The binder covered a largely helical patch of bacterial holo-[acyl-carrier-protein] synthase, along with neighboring loops and strands, where a proline, leucines and a tyrosine lay among polar and charged side chains.

Target: MYIVGHSLKIVETRRIAKLMERLGARFETQRFTPTELNVIESNVKRIQYLTGRFATKEAILTVLGQGWSQGISWLDIEVQRMPTGEPSVVLYGNCQKIATKLGIRKWLISISHVSSCAAACAIALGTGSEPVTPKTSVS

Starting nanobody: EVQLVESGGGLVQPGRSLTLSCAASGFTSSLNWMGWYRQAPGKQRELVAAITDGGTYYADSVKGRFTISRDNAKNSIYLQMNSLRPEDTALYYCAAYEADKSGRAYWGQGTQVTVSS

The structures were computed rather than measured, so read every effect on binding as a prediction. Numbering runs sequentially along each chain, not by an antibody scheme, and all substitutions were in the binder.

## Mutant 1

The first mutant had phenylalanine in place of Leu31 (CDR1) and glycine in place of Ser102 (CDR3). Leu31 had no lasting contact, while Ser102 grazed target Val39 and Arg46. Predicted binding was better than that of the starting design, and both substitutions were kept. Phe31 found no steady partner, but the Gly102 backbone hydrogen-bonded to target Arg46, and binder Gln44 settled against target Val90. Glycine's flexibility may have helped, though neither substitution was tested alone.

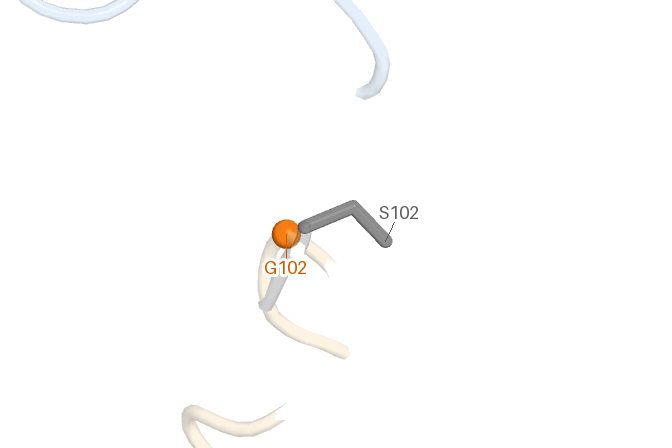
Glycine in place of Ser102, with no target residue near enough to draw; close-ups show old side chains gray, new ones orange and target residues blue. Dashes in these pictures mark polar contacts in a single prediction; the discussion ignores those that don't recur across predictions.

## Mutant 2

Next came phenylalanine in place of Asn32 (CDR1) and valine in place of Ala105 (CDR3). Asn32 had brushed target Ala25 and Thr29; Ala105 had rested on target Pro34 and Asn38, with a backbone hydrogen bond to the latter. The pair severely compromised predicted affinity. No reliable binding pose emerged, so crowding by the larger side chains was only a guess.

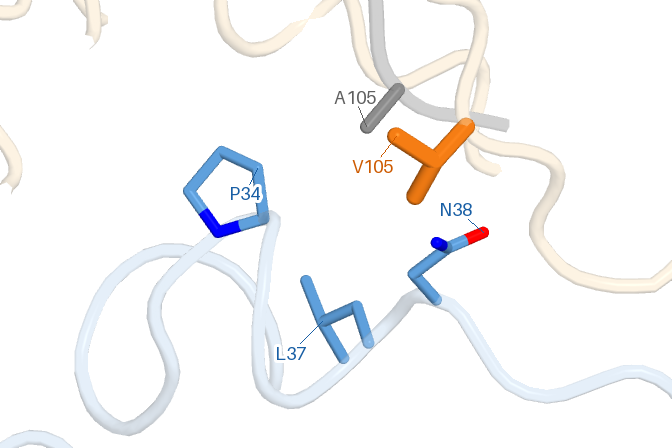
Valine in place of Ala105, beside target Pro34, Leu37 and Asn38.

## Mutant 3

This mutant had valine in place of Tyr58, a CDR2 residue with no persistent target contact. Engineered into the running best, it tightened modelled binding and was carried forward. Valine made no steady contact either, so the contacts did not explain the gain.

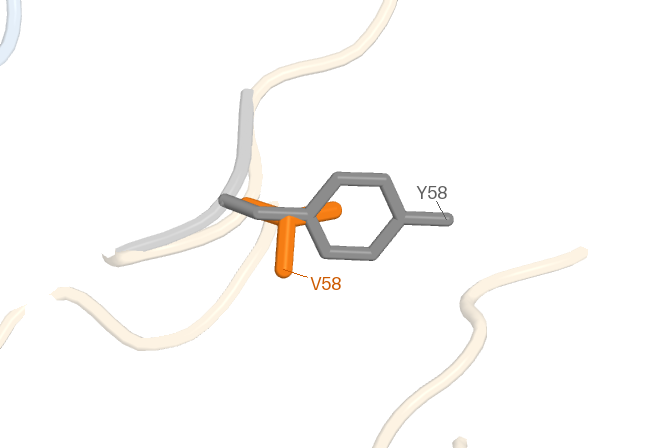
Valine in place of Tyr58, with no target residue close enough to show.

## Mutant 4

Histidine went in place of Tyr57 (CDR2), which had lain against target Ser73 and Leu75 and hydrogen-bonded to target Asp76. The mutant was predicted to underperform the running best by a wide margin. His57 only skimmed target Ser73 and Asp76. Binder Arg45 also lost its salt bridge to target Glu78, and binder Tyr97 its packing against target Pro34. Histidine was probably too short to supply both tyrosine's packing and its hydrogen bond.

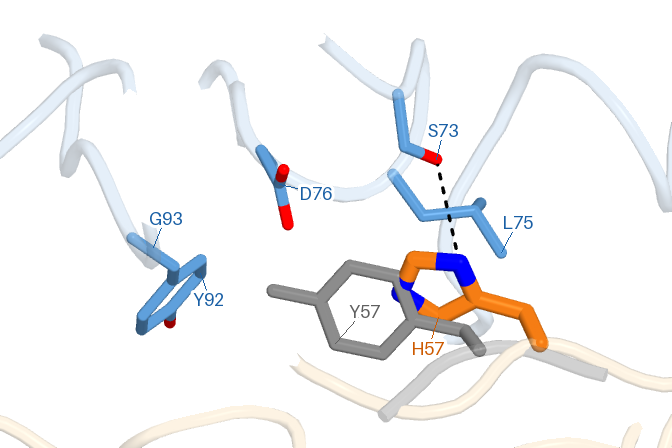
Histidine in place of Tyr57, with target Ser73, Leu75, Asp76, Tyr92 and Gly93.

## Mutant 5

Histidine in place of Tyr57 was now joined by serine in place of Asp53, a CDR2 residue that had leaned on target Arg26. Computed binding was far worse than that of the running best. The binder could not be placed with confidence, and serine evidently did not rescue the histidine substitution.

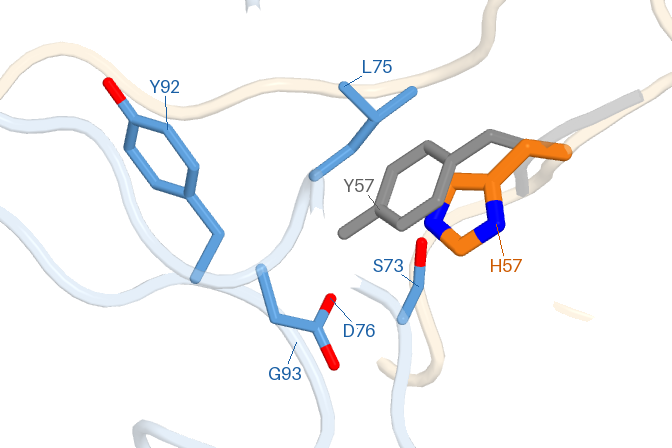
Histidine in place of Tyr57, overlaid on the earlier pose near target Ser73, Leu75 and Asp76.

## Mutant 6

Leucine in place of Tyr57 came with serine in place of Tyr97. From CDR3, Tyr97 had hydrogen-bonded to target Glu28 and Arg46 and nestled against target Thr29, Pro34 and Leu37. Predicted affinity fell sharply, with no dependable pose. Removing two well-connected rings and their long-reaching hydroxyls was the likely cause.

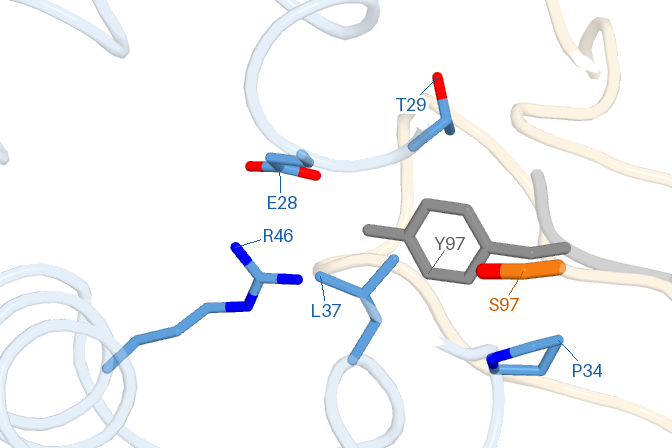
Serine in place of Tyr97, overlaid on the earlier pose among target Glu28, Thr29, Pro34, Leu37 and Arg46.

## Mutant 7

CDR1 received serine in place of Asn32 and leucine in place of Trp33. Asn32 had lightly touched target Ala25 and Thr29, while Trp33 had covered target Thr29 and Pro34. Together they greatly loosened modelled binding, leaving no convincing complex. Leucine may have fitted that surface poorly, but its effect could not be separated from serine's.

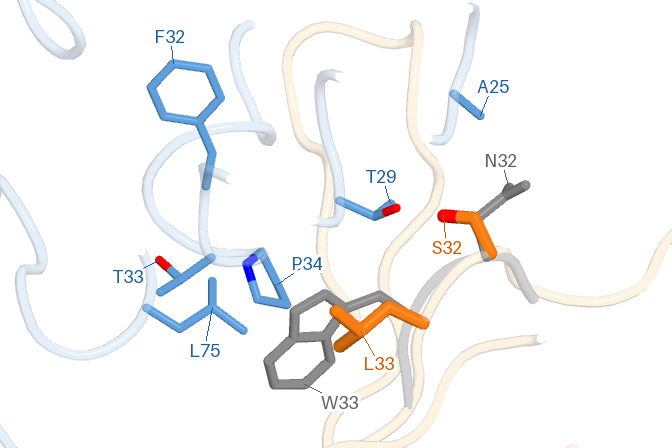
Leucine in place of Trp33 and serine in place of Asn32, overlaid on the earlier pose near target Ala25, Thr29 and Pro34.

## Mutant 8

In CDR3, valine in place of Tyr97, the partner of target Glu28 and Arg46, accompanied asparagine in place of Arg104, which had just reached target Asn38. This binder fell far short of the running best in predicted binding. Its pose was uncertain, though valine's inability to form side-chain hydrogen bonds offered a plausible reason.

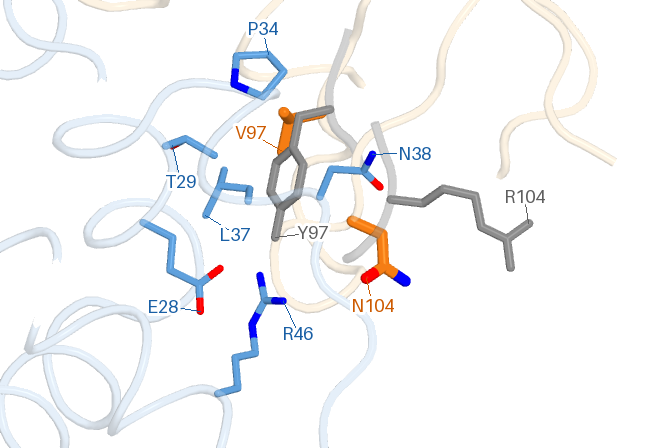
Valine in place of Tyr97 and asparagine in place of Arg104, near target Glu28, Asn38 and Arg46.

## Mutant 9

This mutant carried leucine in place of Asn32 and glycine 103's replacement, glutamine, in CDR3. Asn32 had grazed target Ala25 and Thr29; Gly103 had no regular partner. Binding was expected to be much worse than that of the running best, and no trustworthy pose appeared. Such sparse contacts explained little, although either substitution might have altered a loop's shape.

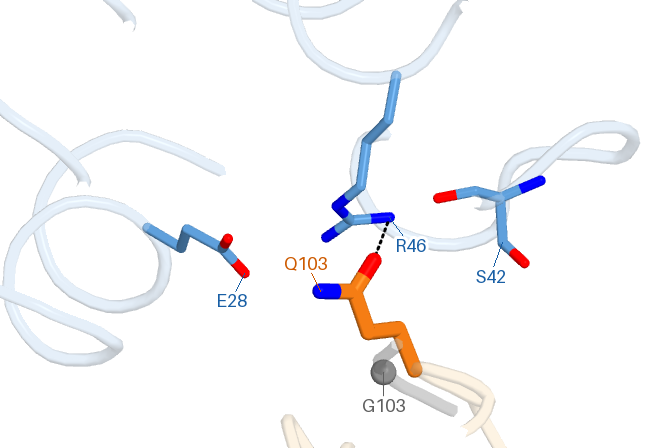
Glutamine in place of Gly103, with target Glu28, Ser42 and Arg46.

## Mutant 10

CDR3 took tyrosine in place of Ala99 and aspartate in place of Gly102. Ala99 had skimmed target Ala25 and Glu28, and the Gly102 backbone had bonded to target Arg46. Computed affinity was heavily compromised, and the binder had no clear placement. Bulk at 99 or lost flexibility at 102 could have been responsible.

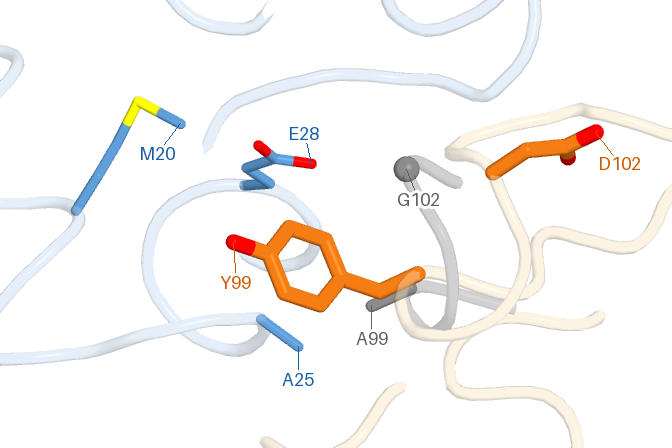
Tyrosine in place of Ala99 and aspartate in place of Gly102, with target Met20, Ala25 and Glu28.

## Mutant 11

Aspartate went in place of both Tyr97 and Gly102, each of which had hydrogen-bonded to target Arg46. The substitutions drastically loosened predicted binding and gave no reliable pose. Acids might seem suited to an arginine, but nearby target Glu28 could have repelled them, and the tyrosine ring was gone.

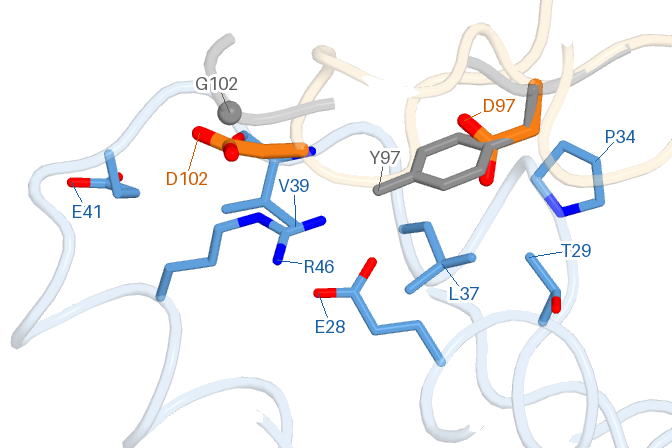
Aspartate in place of Tyr97 and Gly102, overlaid on the earlier pose near target Glu28, Glu41 and Arg46.

## Mutant 12

Glycine in place of Tyr97 removed the side chain that had spanned target Glu28, Thr29, Pro34, Leu37 and Arg46. In modelled binding, the mutant trailed far behind the running best. No credible pose remained after this single substitution, suggesting that the tyrosine anchored the interface.

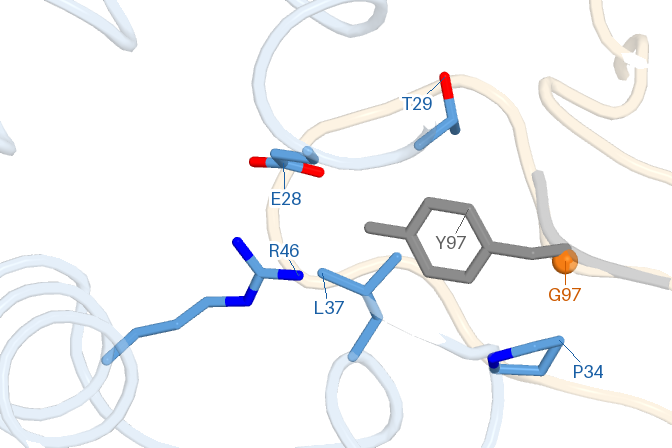
Glycine in place of Tyr97, overlaid on the earlier pose beside target Glu28, Leu37 and Arg46.

## Mutant 13

Lysine in place of Ala99 was paired with valine in place of Ala105. The first alanine had brushed target Ala25 and Glu28; the second had sat against target Pro34 and Asn38. Predicted binding was far poorer than that of the running best.

Lys99 packed against both of alanine's neighbors and formed a salt bridge with target Glu28, but also approached the positive target Arg46. Val105 kept the packing without the backbone hydrogen bond to target Asn38. Binder Tyr97 and Trp107 lost their packing against target Pro34 and Thr35, respectively. Repulsion and lost contacts probably outweighed the salt bridge.

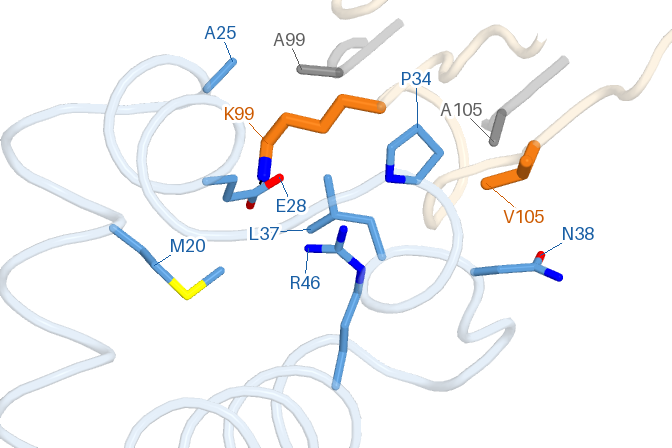
Valine in place of Ala105 and lysine in place of Ala99, near target Glu28, Pro34, Asn38 and Arg46.

## Mutant 14

Methionine in place of Trp33 came with threonine in place of Ala105. Both old residues had touched target Pro34, with Trp33 also on target Thr29 and Ala105 on target Asn38. Predicted affinity improved, and this became the running best.

Met33 retained tryptophan's contacts and reached target Leu75. Thr105 retained alanine's, including the backbone hydrogen bond, and added a hydrogen bond to the backbone of target Pro34. Binder Tyr37 gained packing against that proline and hydrogen bonds to target Thr35. In exchange, binder Arg45 lost its bonds to target Thr35 and Glu78, and binder Asp53 left target Arg26. Methionine's flexibility and threonine's hydroxyl, which the similarly shaped valine lacks, may both have helped; neither was isolated.

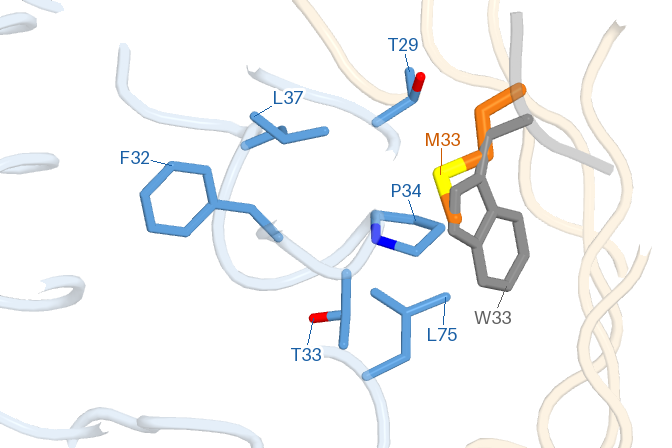
Methionine in place of Trp33, near target Thr29, Pro34 and Leu75.

## Mutant 15

Valine in place of Tyr97 was now tried alone. The tyrosine had packed against target Glu28, Thr29 and Leu37 and hydrogen-bonded to target Glu28 and Arg46. The substitution greatly weakened computed binding. Val97 lay against target Pro34 and Leu37 but made neither hydrogen bond, suggesting that a small nonpolar contact was not enough here.

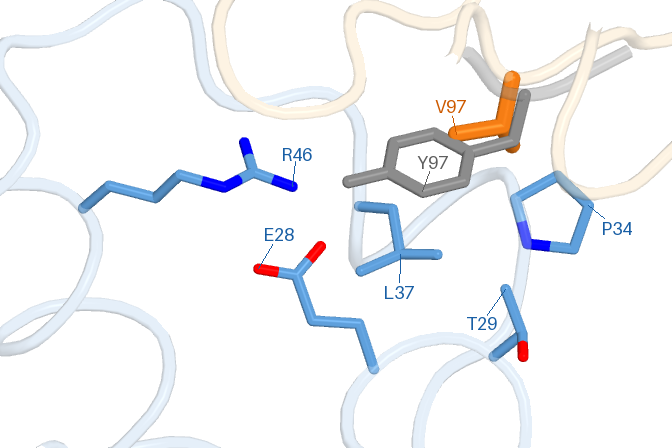
Valine in place of Tyr97, with target Glu28, Thr29, Pro34, Leu37 and Arg46.

## Mutant 16

This mutant had phenylalanine in place of Gly102 and isoleucine in place of Thr105. Gly102 had hydrogen-bonded to target Arg46, and Thr105 to target Pro34 and Asn38. It was predicted to underperform the running best badly, with no well-defined pose. Losing glycine's backbone freedom, threonine's hydroxyl or both may have unseated CDR3.

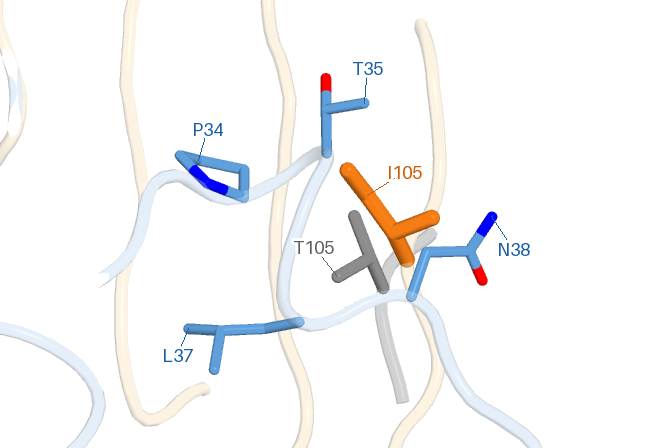
Isoleucine in place of Thr105, beside target Pro34, Thr35, Leu37 and Asn38.

## What the predictions favored

Mutant 14 was the best overall, with predicted binding far better than at the start. It carried Phe31, Met33, Val58, Gly102 and Thr105.

Final sequence: EVQLVESGGGLVQPGRSLTLSCAASGFTSSFNMMGWYRQAPGKQRELVAAITDGGTYVADSVKGRFTISRDNAKNSIYLQMNSLRPEDTALYYCAAYEADKGGRTYWGQGTQVTVSS

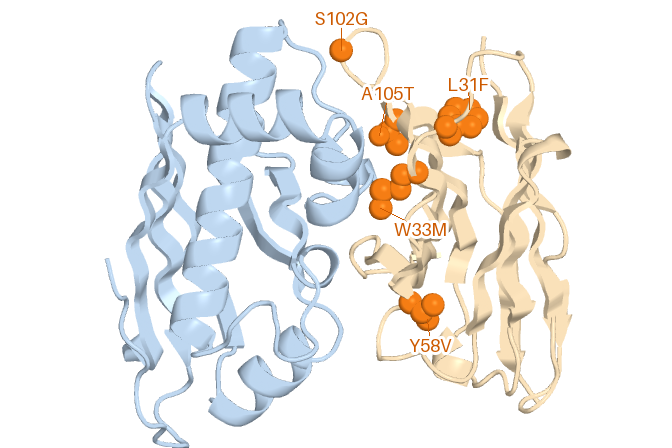
The whole final complex, with the target pale blue, the binder pale orange and side chains that differ from the start as orange spheres.

The predictions most clearly favored tyrosines at binder positions 57 and 97, each combining ring packing with hydrogen bonding: the first to target Asp76, the second to target Glu28 and Arg46. On the weaker evidence of paired substitutions, they favored a flexible hydrophobic side chain at 33, glycine at 102 and a small hydroxyl-bearing residue at 105.

The binder's framework also carried part of the interface, although it was never varied. Tyr37 engaged target Pro34, Thr35 and Glu78, Glu46 and Leu47 met target Tyr92, and Asp60 formed a salt bridge with target Lys97.

The models argued against shrinking either key tyrosine. They also disfavored every pair that replaced Asn32, put tyrosine or lysine at 99, replaced Gly102, or put valine or isoleucine at 105.